The starting design is an antibody Fv modelled against a heme-binding protein from Actinomycetes, possibly a single domain of it.

Target sequence: MSAAVRYSGRWSASAYERHRDRLLAAVEAAGLHPVGQPRWLRFDPPFTPWFLRHNEVVVDVAEPTQP

Starting design: VH: QVQLVQSGAEVKKPGSSVKVSCKASGGTFSRDLVSWVRQAPGQGLEWMGWITAILGTTNYAQKFQGRVIITADESSNTAYMELNSLKSEDTAVYYCAKALWLYDPEDGGYDPHGLDIWGQGTMVTVSS VL: DIVLTQTPLSLPVSLGDQASISCRSSQSLLDDDGDTELHWYLQKPGQSPKLLIYKVSNRYSGVPDRFSGSGSGTDFTLKISRVEAEDLGVYFCSQISNPGFSTFGAGTKLELK

Backbone model:
């Protein structure tokens, strides 16, 4: 089972980190636990304008019992 | 160096359409972001829209939605801008321009940063 | 749409003067990546526009170092340290923001007194 966030924008480390952190916070708020490292998926070729890019951050999650 | 050469001046009647061509020489449009910008006499620059040649994706300014069609033909290395339902207010010089692409090591790719190569402009006059 | 307001609309100068042109945006141009796609163009009489400055402060190739750009957020400035005759014309700021919409300022005409 995985959780993901999709975003548009540049392939900068700072943008990845912001969306990664938002994803991890949302996973925790949902009562799930992240498993392993988040993955950065970049779907577009190198000359795609940053505002047209499809990017995702994906992390595997554990299925805990919600409190 | 890429040069953008546009089609010649046109005189049109209200209600008709115009299609302006923009041919790249010394390079290709295959990886370019091509924008169309117009300038009415004595006025400023007005962005109309762009096309990405690699994706075939277009985006238009809201003012021109439904009236403008931007296309590209990779086999002829030419971009086109068609403006329909012409009015006297559409009298302007129409420019095509391509994006400046710079490599960004942090990004690992190329990003567009403004319009570095412009065509010579095409005067379109709309009069009855 | 993001509105760019340039001031002044006309800037009379003598050759050798310093010139300063303002561009103010209706909303912040700082994007989610920490970048600002605010650019400056010069259009000389009878010519197509030419790129001068990209991303606020970067001079385009071949642009003399008497041109400098600065600013952040909503307020941006183009400065010319010593105006030369070849600098006369109309200066435009422009922006592009997500999802790829662009706008221009109305222009500032740099002209001799």
């Amino acid at each position: 089972m995985s959780a993901a966030v999709r975003y548009s924008g540049r392939w900068s480390a700072s943008a990845y980190e912001r969306h990664r952190d938002r994803l991890l916070a949302a996973v925790e708020a949902a009562g799930l636990h992240p498993v392993g490292q988040p993955r950065w998926l970049r779907f577009d070729p190198p000359f795609t304008p940053w505002f047209l890019r499809h990017n995702e951050v994906v992390v595997d999650v554990a299925e805990p019992t919600q409190p | 160096q890429v040069q953008l050469v546009q089609s010649g001046a046109e005189v049109k009647k209200p209600g008709s359409s115009v299609k302006v061509s923009c041919k790249a020489s010394g390079g290709t449009f295959s990886r370019d972001l091509v924008s169309w910008v117009r300038q009415a006499p004595g006025q400023g620059l007005e962005w109309m829209g762009w096309i990405t040649a690699i994706l075939g994706t277009t985006n238009y300014a809201q003012k021109f939605q439904g009236r403008v069609i931007i296309t590209a033909d990779e086999s002829s290395n030419t971009a086109y801008m068609e403006l329909n339902s012409l009015k006297s207010e559409d009298t302007a010089v129409y420019y095509c321009a391509k994006a400046l692409w710079l490599y960004d090591p942090e990004d690992g790719g190329y990003d567009p940063h403004g319009l570095d190569i412009w065509g010579q402009g095409t005067m379109v006059t709309v009069s009855s | 749409d993001i509105v760019l307001t340039q001031t002044p609309l006309s800037l009379p100068v003598s050759l050798g003067d310093q010139a300063s042109i303002s561009c103010r945006s209706s909303q912040s141009l700082l994007d989610d990546d920490g970048d600002t796609e605010l650019h400056w163009y010069l259009q000389k009489p009878g010519q197509s526009p030419k790129l001068l400055i990209y991303k606020v402060s970067n001079r385009y190739s071949g642009v003399p170092d008497r041109f400098s750009g600065s600013g952040s957020g909503t307020d941006f400035t183009l400065k010319i340290s010593r105006v030369e005759a070849e600098d006369l014309g109309v200066y435009f700021c422009s922006q592009i923001s997500n999802p790829g919409f662009s706008t221009f300022g109305a222009g500032t005409k740099l002209e001799l007194k």

Numbering is sequential along each chain. The heavy-chain loops cover a largely hydrophobic target stretch from P46 to L52 and reach target R53, while the acidic light-chain CDR-L1 faces target R10 and R18. Every structure and binding outcome here is computed, not measured.

## Step 1

Problem: Heavy-chain Y110 lies against target F47 and hydrogen-bonds through its backbone to target P46 and R53. What does Y110E do?

Solution: Predicted affinity is about level, and the replacement is not kept. Glutamate loses the P46 bond but retains the other contacts, suggesting that the ring is dispensable.

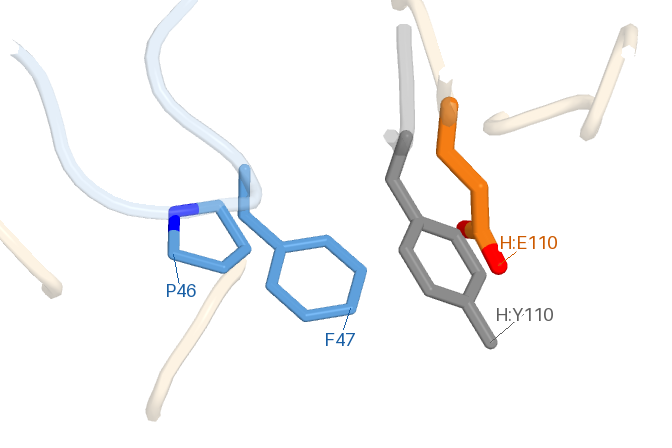
Heavy-chain Y110E beside target P46 and F47, with the old side chain gray, the new one orange and target residues blue. The close-ups each come from a single predicted structure, whose polar contacts are dashed; a bond that most other predictions lack is treated as absent in the text.

## Step 2

Problem: Heavy-chain W50 contacts target F51 and L52, and heavy-chain T57 grazes that leucine. How does W50L/T57I fare?

Solution: The prediction is a near tie, so the working design stays. Leucine keeps only F51 while isoleucine takes up L52, perhaps making up the lost hydrophobic cover.

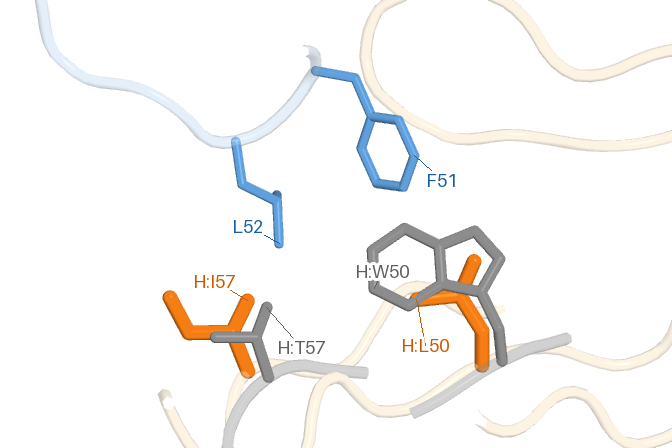
Heavy-chain W50L/T57I with target F51 and L52.

## Step 3

Problem: Heavy-chain G109 brushes target W11 and P46. Light-chain D33 forms salt bridges with target R10 and R18. What follows from heavy-chain G109L with light-chain D33R?

Solution: The pair underperforms in silico and is dropped. The complex cannot be placed reliably. Repulsion between arginines is a plausible cause, as is crowding by the leucine.

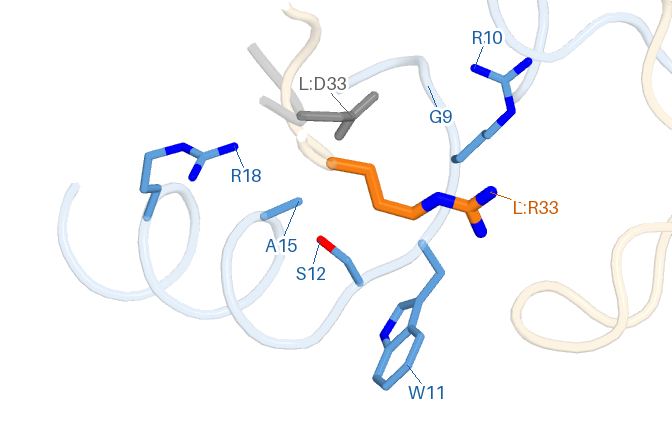
Light-chain D33R near target R10 and R18.

## Step 4

Problem: Light-chain D31 and E37 both pair with target R10, and E37 also touches target W50. Does D31H/E37D matter?

Solution: It is expected to make little difference and is not adopted. Histidine rests against target W50, possibly offsetting its lost salt bridge, while the shorter acid still reaches R10.

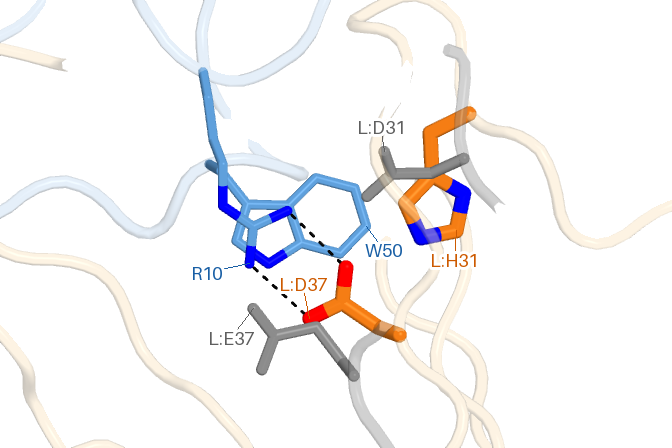
Light-chain D31H/E37D with target R10 and W50.

## Step 5

Problem: Heavy-chain D107 bonds to the target W11 backbone and pairs with target R53. Light-chain D32 and D33 engage target R18, and D33 also R10. What about heavy-chain D107F with light-chain D32R/D33N?

Solution: Predicted affinity is lower, and the set is discarded. No dependable binding geometry emerges, probably because so much negative charge is removed opposite the target's arginines.

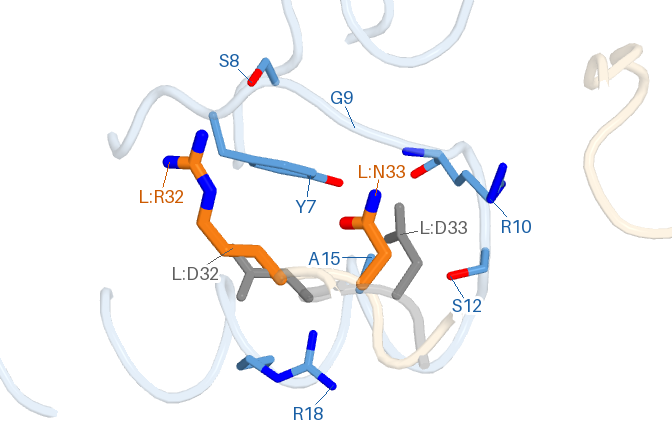
Light-chain D32R/D33N near target R10 and R18.

## Step 6

Problem: Heavy-chain D111 forms salt bridges with target R10 and R53, and light-chain D35 with R10. How does heavy-chain D111N with light-chain D35Y compare?

Solution: It comes out ahead in the prediction and becomes the working design. Asparagine lies against target W50 and hydrogen-bonds to its backbone and to target R53. Tyrosine rests on target R10, which gains heavy-chain D104 as a partner. With other acids nearby, these positions may be better spent on close fit, though neither replacement is tested alone.

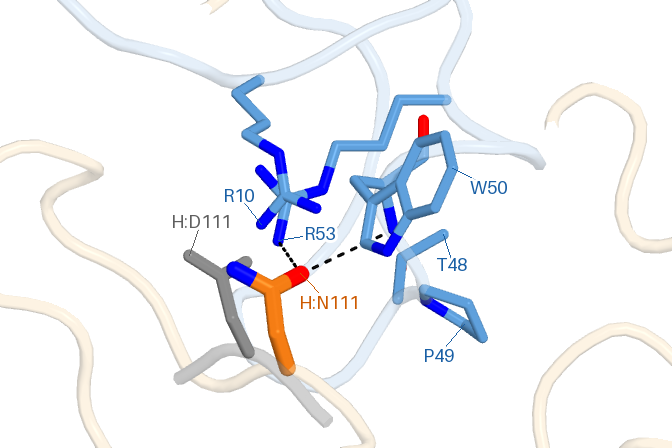
Heavy-chain D111N among target R10, W50 and R53.

## Step 7

Problem: Heavy-chain W101 sits against target F47, T48 and P49. What is the effect of W101Q?

Solution: The replacement is expected to help and is carried forward. Glutamine hardly reaches F47, but heavy-chain Y110 now lies against target P46 and heavy-chain P112 against target F51. Removing the bulky ring may let CDR-H3 settle more closely.

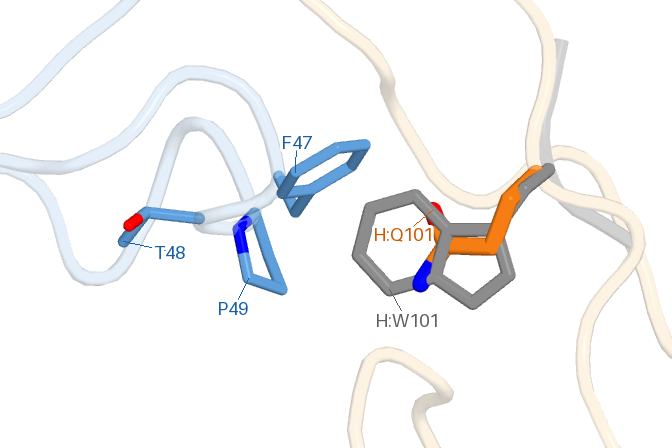
Heavy-chain W101Q with target F47, T48 and P49.

## Step 8

Problem: Heavy-chain N111 bonds to target W50 and R53. Light-chain D33 engages target R10, S12 and R18, and light-chain Y35 touches R10. What happens with heavy-chain N111M and light-chain D33L/Y35G?

Solution: This set falls behind in the prediction and is left out. Methionine and leucine still touch the target, but glycine makes no lasting contact. Greasy side chains cannot supply the lost hydrogen bonds and R18 salt bridge, which likely contributes.

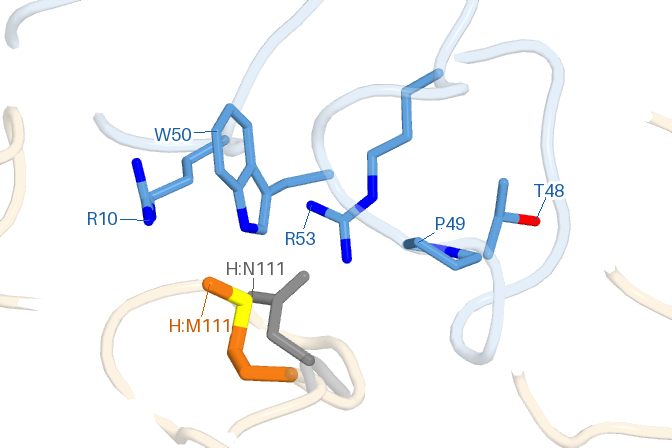
Heavy-chain N111M among target R10, W50 and R53.

## Step 9

Problem: Light-chain I96 contacts target F51, which light-chain N98 and P99 only skim. What does I96L/N98F/P99K bring?

Solution: Predicted affinity is much higher, and all three enter the working design. Leucine spans target W50 and F51. Phenylalanine lies against target G9 and W50, and its backbone bonds to W50, while lysine stays marginal. Fuller burial of the target's aromatic rings probably explains the joint gain.

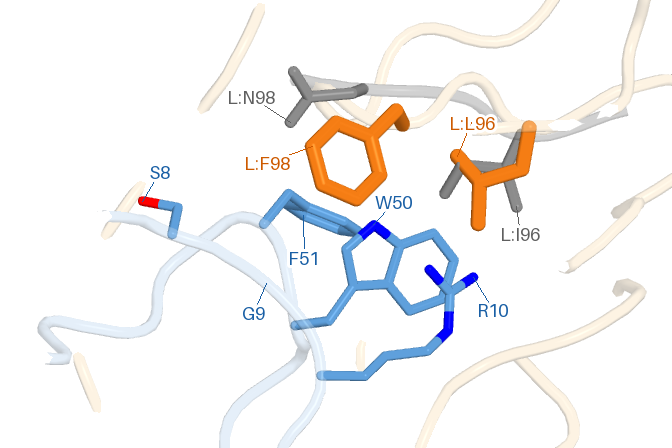
Light-chain I96L/N98F with target G9, W50 and F51.

## Step 10

Problem: Heavy-chain Q101 makes only glancing contact with target F47. How does Q101D perform?

Solution: It performs about equally in silico, and glutamine stays. Aspartate has no persistent target contact, consistent with a position that mainly needs to leave room.

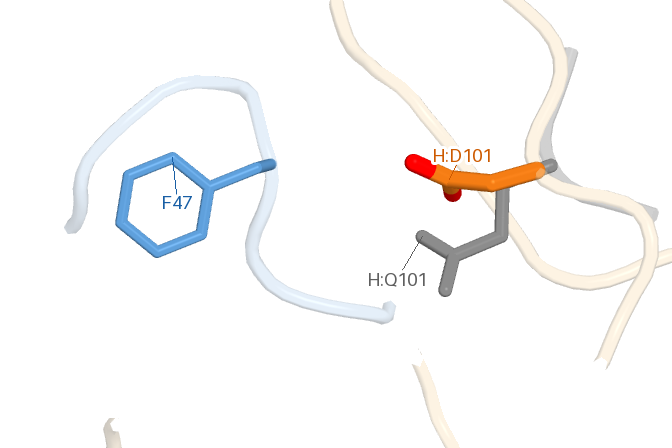
Heavy-chain Q101D near target F47.

## Step 11

Problem: Light-chain L96 nestles against target W50 and F51. What comes of L96G?

Solution: The replacement is expected to hurt, so leucine remains. Glycine scarcely meets target W50, and light-chain F98 loses its backbone bond and its contact with target G9. Leucine appears both to cover the rings and to support its neighbor.

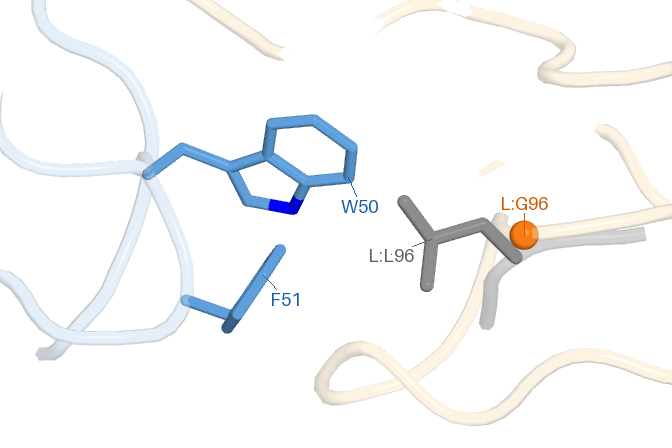
Light-chain L96G with target W50 and F51.

## Step 12

Problem: Heavy-chain W50 covers target F51 and L52, heavy-chain N111 bonds to target W50 and R53, and light-chain Y35 meets target R10. How does heavy-chain W50M/N111D with light-chain Y35W fare?

Solution: It underperforms in silico and is set aside. Tryptophan still touches R10, but methionine gives up L52. Aspartate pairs with R53 yet loses the bond to the target W50 backbone, whose carbonyl would need a donor. Either loss could contribute.

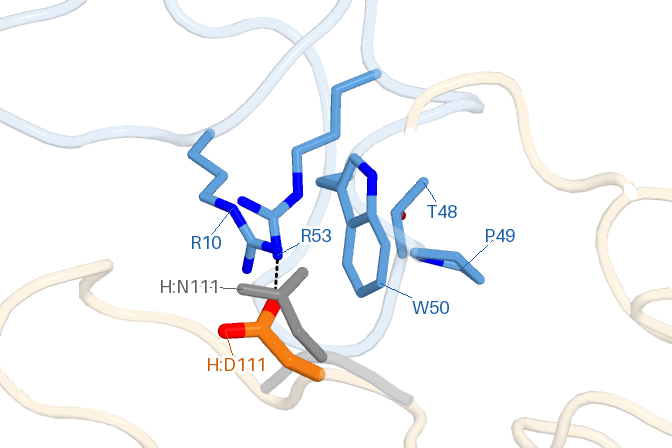
Heavy-chain N111D among target R10, W50 and R53.

## Step 13

Problem: Light-chain Y35 rests on target R10, and light-chain S97 just reaches target W50. What does Y35F/S97Y do?

Solution: The pair comes out far behind in the prediction and is not kept. Phenylalanine retains R10. The new tyrosine contacts target W50 and F51, but light-chain L96 loses both and light-chain F98 loses target G9. The added ring seems to displace better-placed neighbors.

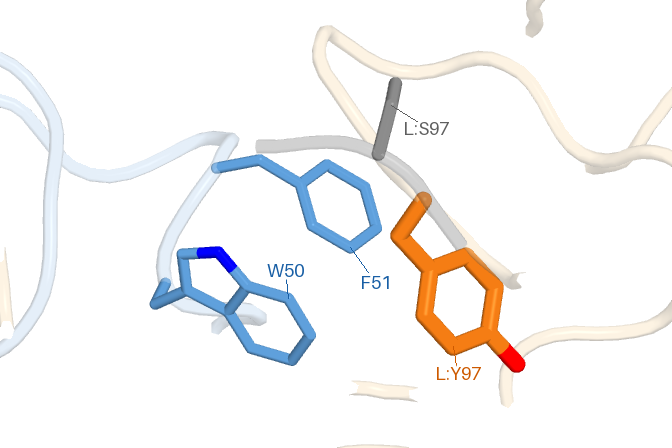
Light-chain S97Y with target W50 and F51.

## Step 14

Problem: Heavy-chain P112 fits against target P49, W50 and F51. What is the result of P112S?

Solution: Predicted affinity is lower, and proline is retained. Serine only brushes P49 and W50, and heavy-chain N111 loses its bond to the target backbone. Proline likely provides both a nonpolar surface and a rigid loop shape.

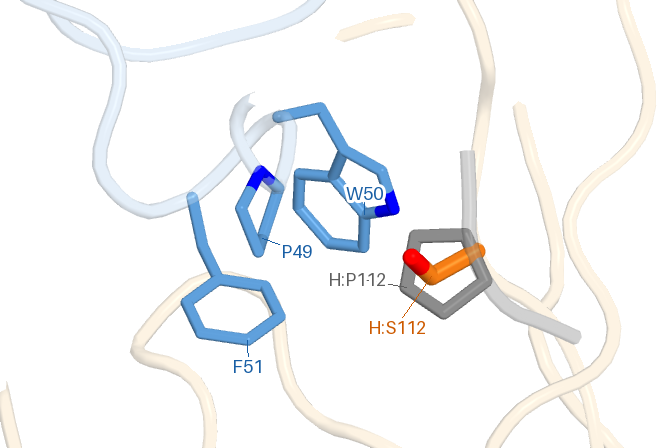
Heavy-chain P112S with target P49, W50 and F51.

## Step 15

Problem: Heavy-chain I54 leans on target F47. Does I54F change anything?

Solution: The two are roughly even in the prediction, and isoleucine stays. The ring only skirts target F47 and T48, suggesting a tolerant edge of the interface.

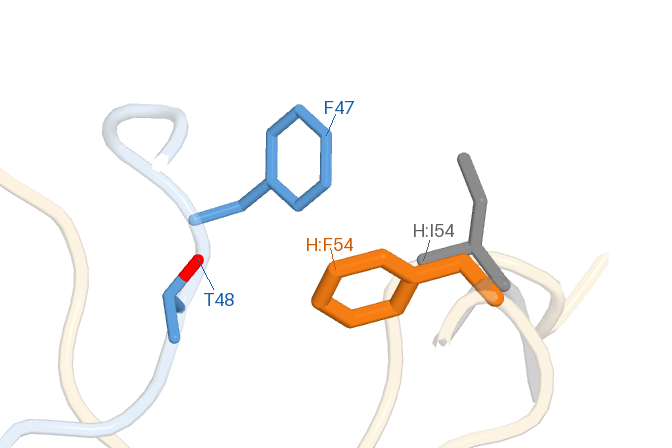
Heavy-chain I54F near target F47 and T48.

## Step 16

Problem: Heavy-chain I54 touches target F47, heavy-chain D107 bonds to target W11 and R53, and heavy-chain P112 covers target P49 to F51. What about I54L/D107S/P112S?

Solution: The set is expected to hurt greatly and is dropped. Leucine keeps F47, but S107 loses the aspartate's bonds, S112 holds only target W50, and heavy-chain N111 loses its hydrogen bonds. The deficit exceeds that of P112S alone, plausibly because target R53 is left without these partners.

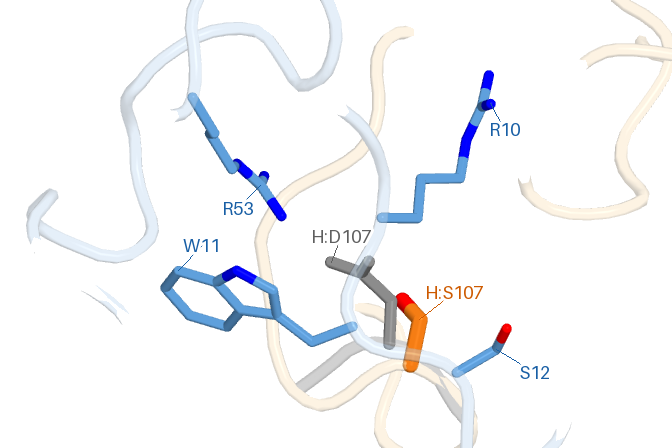
Heavy-chain D107S near target R10, W11 and R53.

## Step 17

Problem: Heavy-chain T52 contacts target P49, and light-chain F98 lies against target G9 and W50. How does heavy-chain T52K with light-chain F98T compare?

Solution: Predicted affinity is far lower, so the working design stands. Lysine adds a bond to the target F47 backbone, but threonine makes little contact, and light-chain D33 loses its polar links to target R10. Losing the aromatic ring is a likely cause, though the lysine may share responsibility.

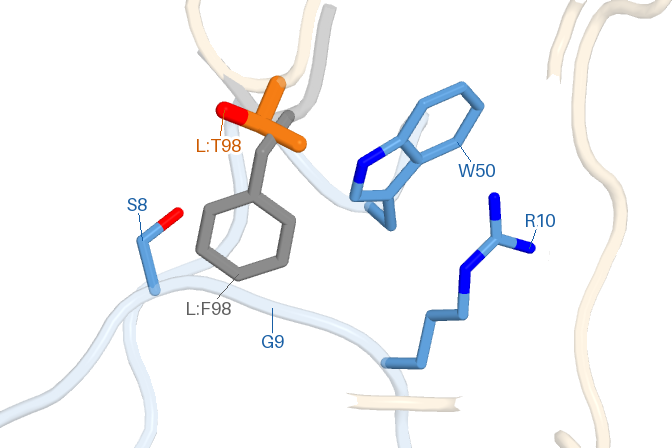
Light-chain F98T with target G9, R10 and W50.

## What this target wants

The best design carries heavy-chain W101Q/D111N and light-chain D35Y/I96L/N98F/P99K. It comes out far ahead of the start in the prediction, with moderate confidence in the modelled interface.

Final design: VH: QVQLVQSGAEVKKPGSSVKVSCKASGGTFSRDLVSWVRQAPGQGLEWMGWITAILGTTNYAQKFQGRVIITADESSNTAYMELNSLKSEDTAVYYCAKALQLYDPEDGGYNPHGLDIWGQGTMVTVSS VL: DIVLTQTPLSLPVSLGDQASISCRSSQSLLDDDGYTELHWYLQKPGQSPKLLIYKVSNRYSGVPDRFSGSGSGTDFTLKISRVEAEDLGVYFCSQLSFKGFSTFGAGTKLELK

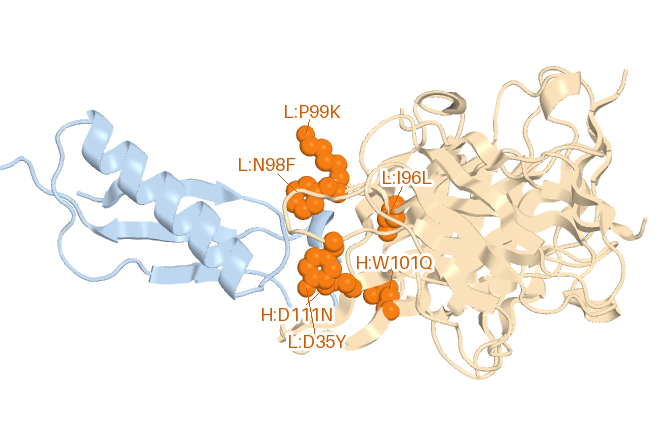
The final complex, with the target pale blue, the binder pale orange and side chains that differ from the start as orange spheres.

The predictions favor snug nonpolar cover of target P49, W50 and F51, supplied by proline at heavy-chain 112, leucine at light-chain 96 and phenylalanine at light-chain 98. Heavy-chain 101 does better with a smaller polar side chain than with tryptophan, while heavy-chain 54 and 110 tolerate the replacements tried.

Around the target's arginines, the favored designs keep acids at light-chain 33 and heavy-chain 107, with a hydrogen-bonding asparagine at heavy-chain 111 and a tyrosine at light-chain 35. These preferences, like that for light-chain F98, are inferred from combined replacements.

The predictions argue against shrinking the hydrophobic contacts at the center, crowding light-chain 97 with a large ring, and putting positive charge opposite target R10 and R18.